Editing a two-helix minibinder against YhcF

The starting design was a 74-residue minibinder modelled against YhcF, a bacterial transcriptional regulator of the GntR family. Its first helix lay along a largely hydrophobic stretch of the target's helices and reached into neighbouring loops, with the second helix alongside. All structures and binding outcomes here were computational estimates, and none was measured.

Target sequence: MEMHEGLFDGRGAFDATKPIYIQLAEDIMARAVRGELSPGDKIPSARELAAQRMVNPNTVIRAYQELERDGFIVTRRGLGSFVSDDPARIRQACERLVASALDRALSELRELGLSDDRIAEAFAARLEAAEPGRGVRG

Starting binder sequence: GRERRALIRILLKLLKALNDIIFFYNNYIRARRRRRRRRGEGERFEKAEEAAEEFMRRLKRLAKLLRRLIRELA

Backbone model:
């Protein structure tokens, strides 16, 4: 097992529209998605990541708490924080990510002025329109 | 147009998130399978693989439905 120190070198500016701790958590998940973090891998300490990203250590602690609550990492006292090696916890974390992605999509649809009924109807109509012999309007 | 393009953009963002999750879980399970095989834990490995297959099928089906919906809107 190797630690991926270069993954957290402070690249990229933070998006002002999202809390920084959420963006840090997303960065760690993005690294895992690309296969740069594997089960059981050690991630940087909160102090190390805070220095690398030039952020308050408390912000990194919050990000790690979110990842741990979601099941992506586990903290072992005196040893550090690690990518979870428990497939059930990782599956549950992925289920929560899917739910979160759906919630964000629904929130954006509502911001367009669509009611829940219109959203459900639009999806149903499009699925029916994909039957043989039907075209999509537009 | 503007409403349709905004809807397509929202659905594409959702599809990207699902594809990222699918890719992550595949890589996680593959890495764990290699580690477990070296340790001789085949039976336990097979049960985790079964649950992973079901979860992956559900995610891939959702992604397929989203791709179809986006195509019909385009």
């Amino acid at each position: 097992m190797e630690m991926h120190e270069g993954l957290f070198d402070g690249r990229g500016a933070f998006d002002a529209t999202k809390p920084i701790y959420i963006q840090l958590a997303e960065d760690i998940m993005a690294r895992a998605v690309r296969g740069e973090l594997s089960p059981g891998d050690k991630i940087p300490s909160a102090r190390e990541l805070a220095a690398q990203r030039m952020v308050n250590p408390n912000t990194v602690i919050r990000a790690y708490q979110e990842l741990e609550r979601d099941g992506f990492i586990v903290t072992r006292r005196g040893l550090g924080s690690f990518v979870s090696d428990d497939p059930a916890r990782i599956r549950q974390a992925c289920e929560r990510l899917v739910a979160s992605a759906l919630d964000r999509a629904l929130s954006e649809l509502r911001e367009l002025g669509l009611s829940d009924d219109r959203i459900a109807e639009a999806f149903a109509a499009r699925l029916e329109a994909a039957e043989p012999g039907r075209g999509v309007r537009g | 147009g503007r409403e349709r393009r905004a809807l397509i953009r929202i659905l594409l963002k959702l599809l990207k998130a699902l594809n990222d999750i699918i890719f992550f879980y595949n890589n996680y399970i593959r890495a764990r399978r290699r580690r477990r095989r070296r340790r001789g834990e085949g039976e336990r490995f097979e049960k985790a693989e079964e649950a992973a297959e079901e979860f992956m099928r559900r995610l891939k089906r959702l992604a397929k439905l989203l791709r179809r919906l986006i195509r019909e809107l385009a």

Each variant was made from, and compared with, the best design so far, called the template. Edited residues always belong to the binder.

The first variant changed arginine 35 to glutamine and alanine 51 to glutamate. Arg35 had formed a salt bridge with target Asp85, while Ala51 grazed target Arg91. Predicted affinity increased, and both edits entered the template. Gln35 hydrogen-bonded to the backbone of target Pro39, and Glu51 paired with Arg91's positive charge. Either interaction could have helped.

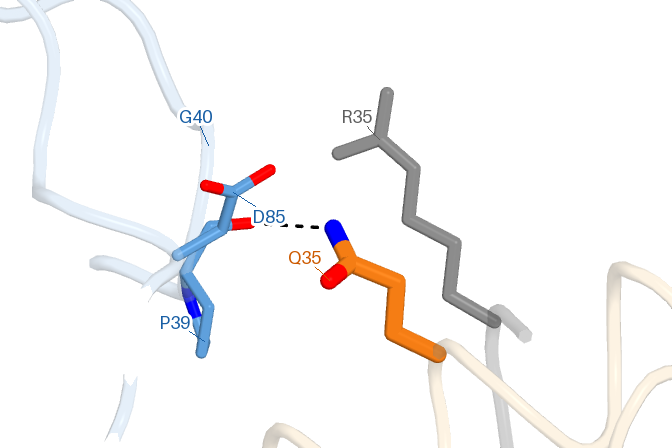
Arginine 35 to glutamine near target Pro39, Gly40 and Asp85, with the old side chain gray, the new one orange and target residues blue. In every panel, a dashed line is a polar contact in that particular model; only those that persist from model to model count as bonds in the text.

Next, leucine 69 to valine shortened a second-helix side chain resting on target Arg126. The predicted effect was neutral, and the template stood. Valine still reached Arg126, so leucine's extra carbon seemed dispensable.

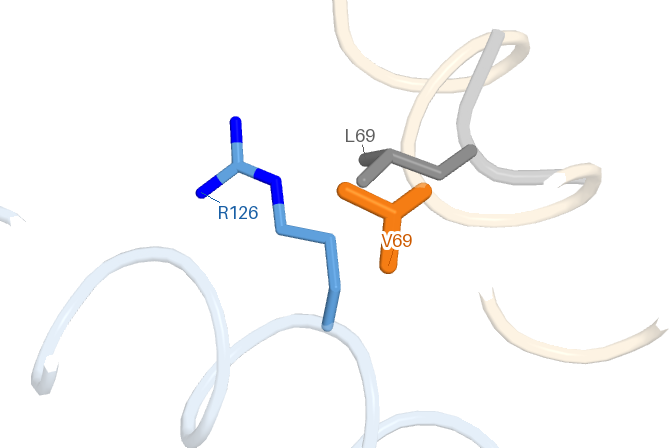
Leucine 69 to valine beside target Arg126.

Phenylalanine 55 to aspartate came with leucine 65 to phenylalanine. Phe55 had packed against target Arg91, Cys94 and Glu95, and Leu65 against target Leu127 and Ala130. This variant underperformed badly in silico and was discarded. It could not be placed reliably on the target. Replacing a ring with a negative charge near Glu95 may have been costly, though crowding by Phe65 was also possible.

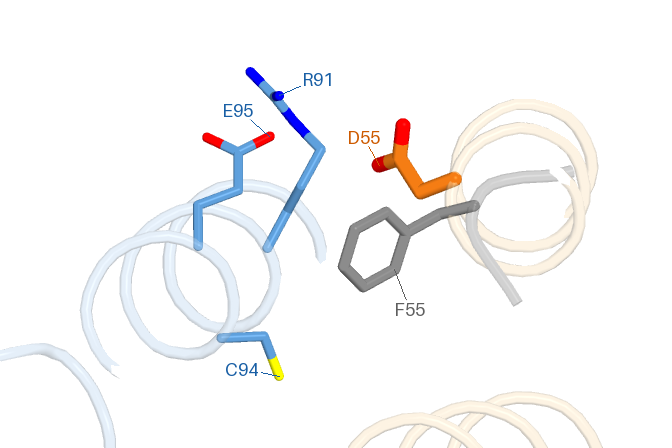
Phenylalanine 55 to aspartate, with target Arg91, Cys94 and Glu95.

Another variant combined glutamate 51 to glutamine, at the salt bridge with target Arg91, and arginine 61 to aspartate, which edited a residue skimming target Ala130. Predicted affinity held steady, so neither edit was kept. Gln51 hydrogen-bonded to Arg91, and Asp61 made no lasting contact. A neutral polar partner apparently served Arg91 about as well as a charged one.

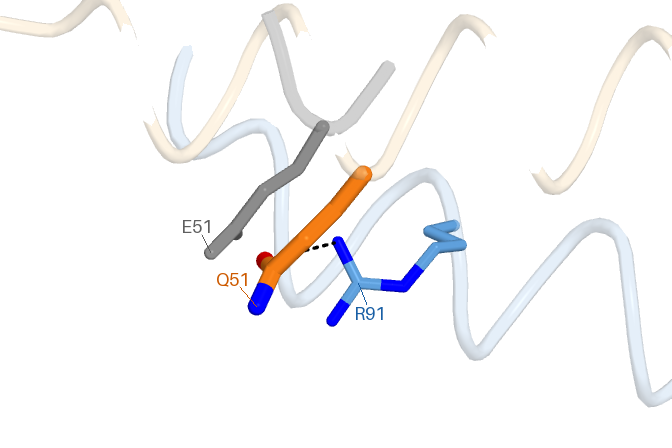
Glutamate 51 to glutamine beside target Arg91.

Leucine 14 to glutamate edited a first-helix residue nestled against target Ala101, Leu102 and Ala105. The predicted effect was negative, and leucine stayed. Glu14 formed a salt bridge with target Arg104, but lost Leu102 and lay near the like charge of target Glu108. The ion pair probably could not repay the lost packing and the repulsion.

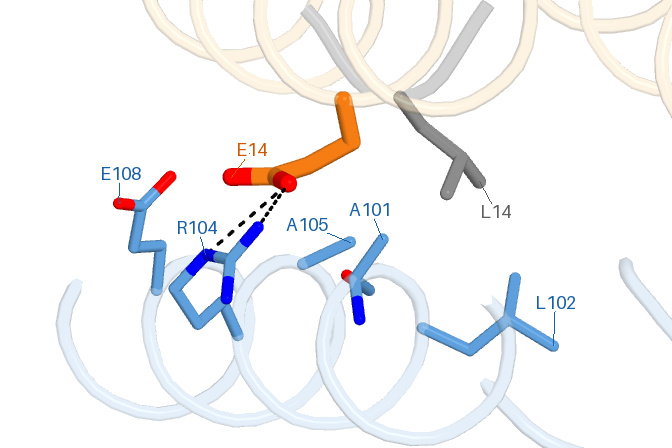
Leucine 14 to glutamate among target Ala101, Leu102, Arg104, Ala105 and Glu108.

Phenylalanine 23 to isoleucine was paired with phenylalanine 24 to valine. Phe23 had brushed target Val33, whereas Phe24 sat among target Ala32, Val33, Phe72, Ile90 and Cys94. The variant underperformed in silico and was set aside. Ile23 packed on Val33, but Val24 reached only target Met29 and Val33. Underfilling that hydrophobic pocket was the likelier cause, though the edits were not separated.

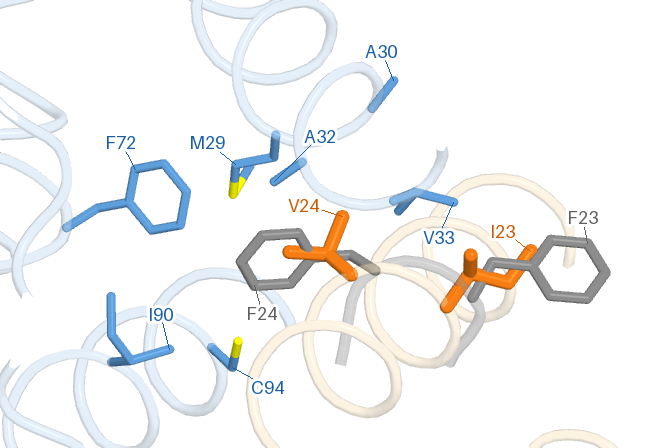
Phenylalanine 24 to valine and phenylalanine 23 to isoleucine, with target Met29, Val33, Phe72, Ile90 and Cys94.

Tyrosine 28 to isoleucine accompanied arginine 57 to glutamate. Tyr28 had packed on target Pro39, Pro87 and Ile90 and hydrogen-bonded to the backbone of target Ser84 and Asp86; Arg57 had no regular partner. Predicted affinity was about the same, leaving the template intact. Ile28 lost the hydrogen bonds but kept the packing and added target Asp85 and Asp86, while Glu57 stayed free. Nonpolar contact seemed sufficient at position 28.

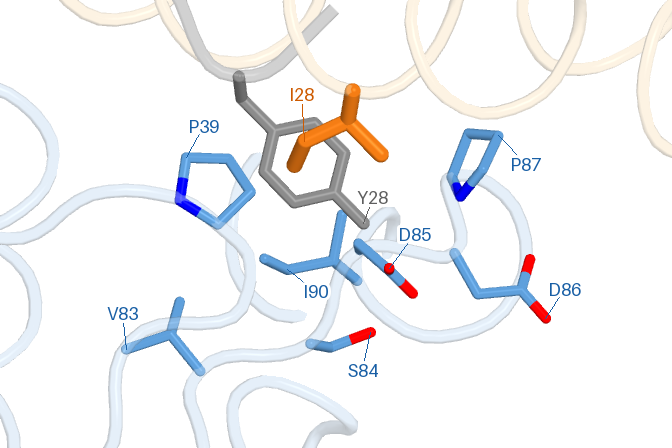
Tyrosine 28 to isoleucine, with target Pro39, Ser84, Asp85, Asp86, Pro87 and Ile90.

Then came phenylalanine 24 to tyrosine, in the hydrophobic pocket, and leucine 59 to alanine, at a light contact with target Val98. Predicted affinity decreased sharply, and both were dropped. No trustworthy binding arrangement emerged. The pocket may have lacked room or a partner for tyrosine's hydroxyl, or trimming Leu59 may have loosened the binder's own helical packing.

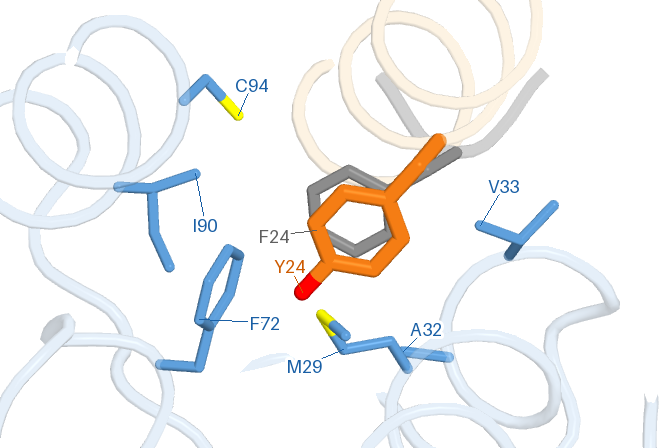
Phenylalanine 24 to tyrosine, with target Met29, Ala32, Val33, Phe72, Ile90 and Cys94.

Phenylalanine 23 to tyrosine, at the edge of target Val33, was tried with leucine 65 to alanine, which shrank the residue against target Leu127 and Ala130. The pair matched the template in silico and was not adopted. Tyr23 packed on Val33, while Ala65 only grazed Leu127, suggesting that Leu65's contacts contributed little.

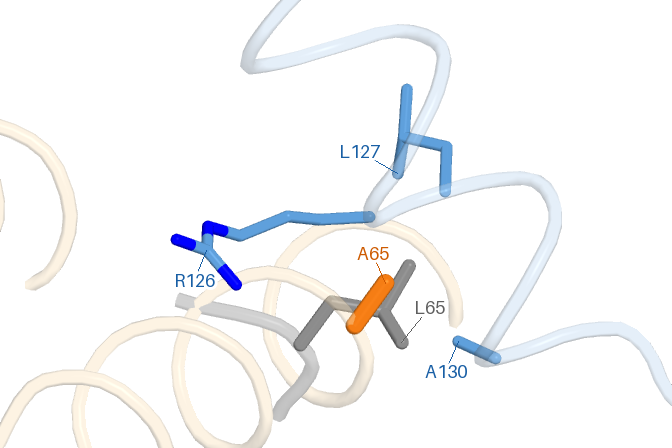
Leucine 65 to alanine near target Arg126, Leu127 and Ala130.

Aspartate 20 to glutamate lengthened a side chain in faint contact with target Val33. The predicted effect was negligible, and aspartate remained. Glu20 found no consistent partner, as might be expected at a peripheral position.

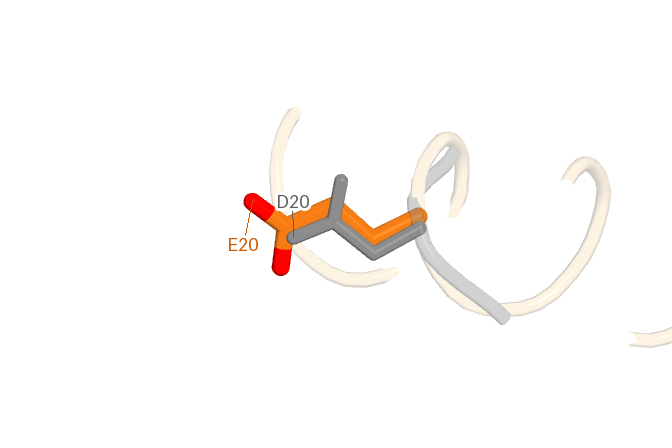
Aspartate 20 to glutamate, with no target residue near enough to draw.

Alanine 17 to aspartate was combined with tyrosine 28 to tryptophan. Ala17 had just reached target Ala101, and Tyr28 lay against the target loops around Pro39 and Pro87. This variant outperformed the template in silico and replaced it. Asp17 packed on Ala101 and formed a salt bridge with target Arg104, reaching it without sacrificing binder Leu14. Trp28 kept the Ser84 backbone hydrogen bond and spread over target Asp85 and Asp86. The new ion pair, the broader ring or both could explain the gain.

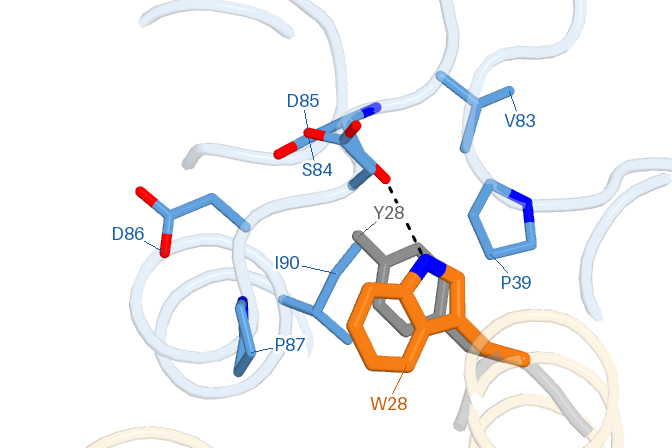
Tyrosine 28 to tryptophan, with target Pro39, Ser84, Asp85, Asp86, Pro87 and Ile90.

Leucine 7 to isoleucine came with phenylalanine 45 to asparagine. Leu7 had skimmed target Leu109 and Leu112, while Phe45, in the binder's loop, had no stable target contact. Predicted affinity was essentially unchanged, and neither edit was retained. Ile7 packed on target Leu109 and Leu114, and Asn45 stayed clear. Swapping similar hydrophobic residues at the rim apparently mattered little.

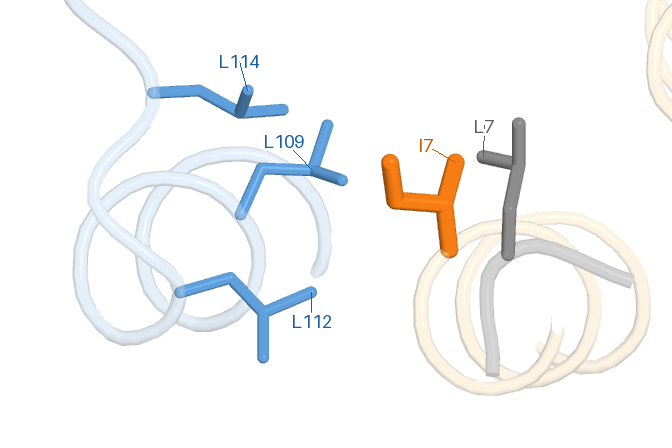
Leucine 7 to isoleucine near target Leu109, Leu112 and Leu114.

Leucine 69 to valine was repeated on this template, where Leu69 only brushed target Arg126. Again the predicted effect was neutral, and leucine stayed. Valine packed on Arg126, suggesting once more that either size would do.

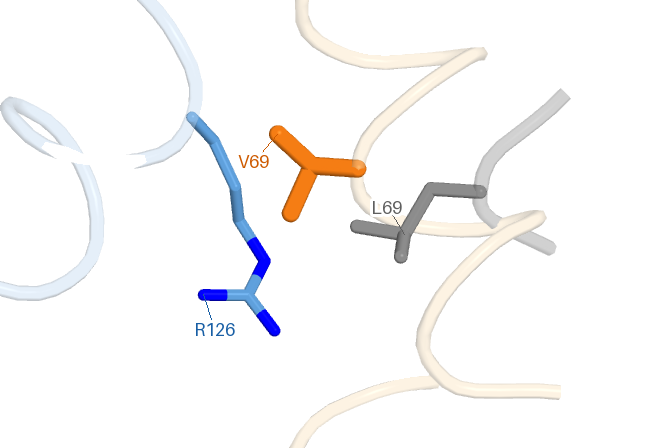
Leucine 69 to valine next to target Arg126.

Phenylalanine 24 to valine, in the pocket, was now joined by arginine 32 to glutamine. Arg32 had packed on target Pro39 and hydrogen-bonded to the backbone of target Asp85. The predicted effect was strongly negative, and the variant was discarded. The binder shifted, leaving Val24 on target Met29 alone and Gln32 on Pro39 without the hydrogen bond. Losing the anchoring ring plausibly let it slide, though Gln32 may have contributed.

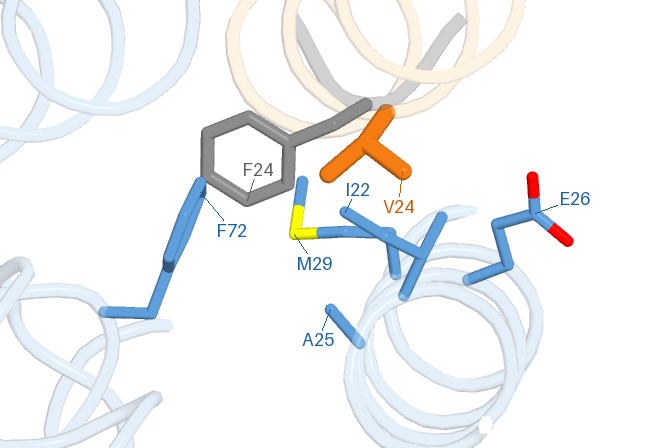
Phenylalanine 24 to valine, with the old binder overlaid on the new pose, near target Ile22, Ala25, Glu26, Met29 and Phe72.

Arginine 32 to tryptophan edited that same partner of target Pro39 and Asp85 on its own. The variant performed like the template in silico and was not kept. Trp32 gave up both contacts and packed on target Pro87. Arginine thus seemed replaceable, which pointed toward Val24 as the main cause of the preceding loss.

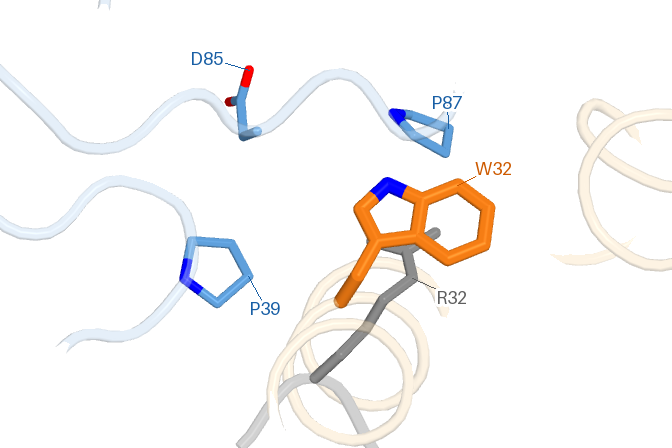
Arginine 32 to tryptophan near target Pro39, Asp85 and Pro87.

Phenylalanine 23 to arginine replaced a ring lying on target Val33. Predicted affinity increased, and this variant became the template. Arg23 also packed on Val33, so the contacts did not explain the gain.

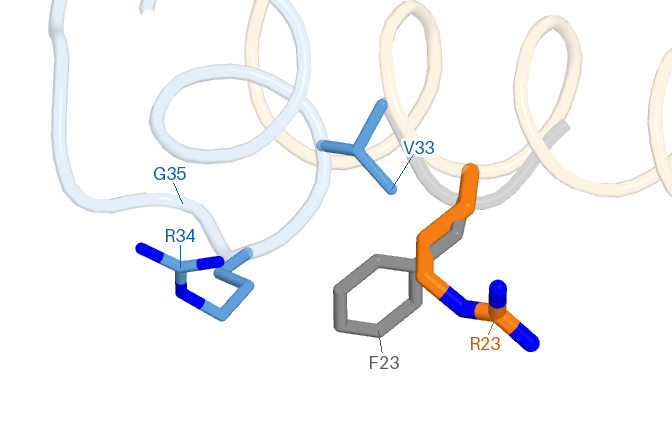
Phenylalanine 23 to arginine near target Val33, Arg34 and Gly35.

That variant was the best overall and far outperformed the starting design in silico, with a confidently predicted interface. It carried Asp17, Arg23, Trp28, Gln35 and Glu51.

Final binder sequence: GRERRALIRILLKLLKDLNDIIRFYNNWIRARRRQRRRRGEGERFEKAEEEAEEFMRRLKRLAKLLRRLIRELA

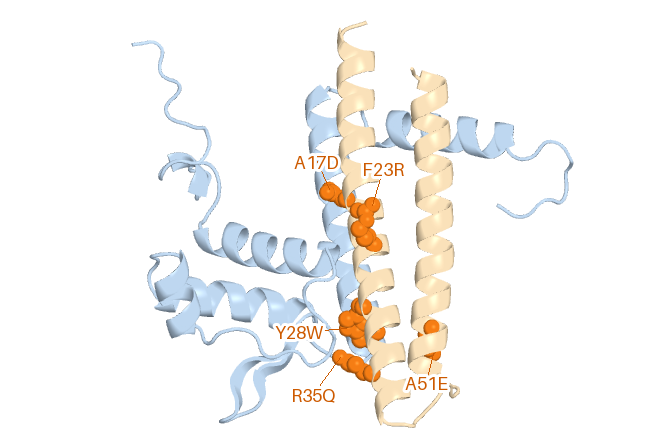
The final complex, with the target pale blue, the binder pale orange and side chains that differ from the start as orange spheres.

For this target, the predictions favored a hydrophobic stripe on the binder's first helix: Leu14 against target Ala101, Leu102 and Ala105, flanked by the untested Ile10, Leu18 and Ile21, and Phe24 in the pocket by target Phe72 and Ile90. Binder Phe55 supported it from the second helix. They disfavored glutamate at position 14 and, on evidence from paired edits only, valine or tyrosine at 24 and aspartate at 55.

Around that core, the predictions favored arginine at binder position 23. They also favored aspartate at 17, facing target Arg104, together with tryptophan at 28, and glutamine at 35 together with glutamate at 51, although glutamine at 51 appeared comparable. Binder positions 7, 20, 32, 65 and 69 looked more forgiving. Overall, the modelled target welcomed charges along the edges of the interface, provided the central nonpolar packing stayed intact.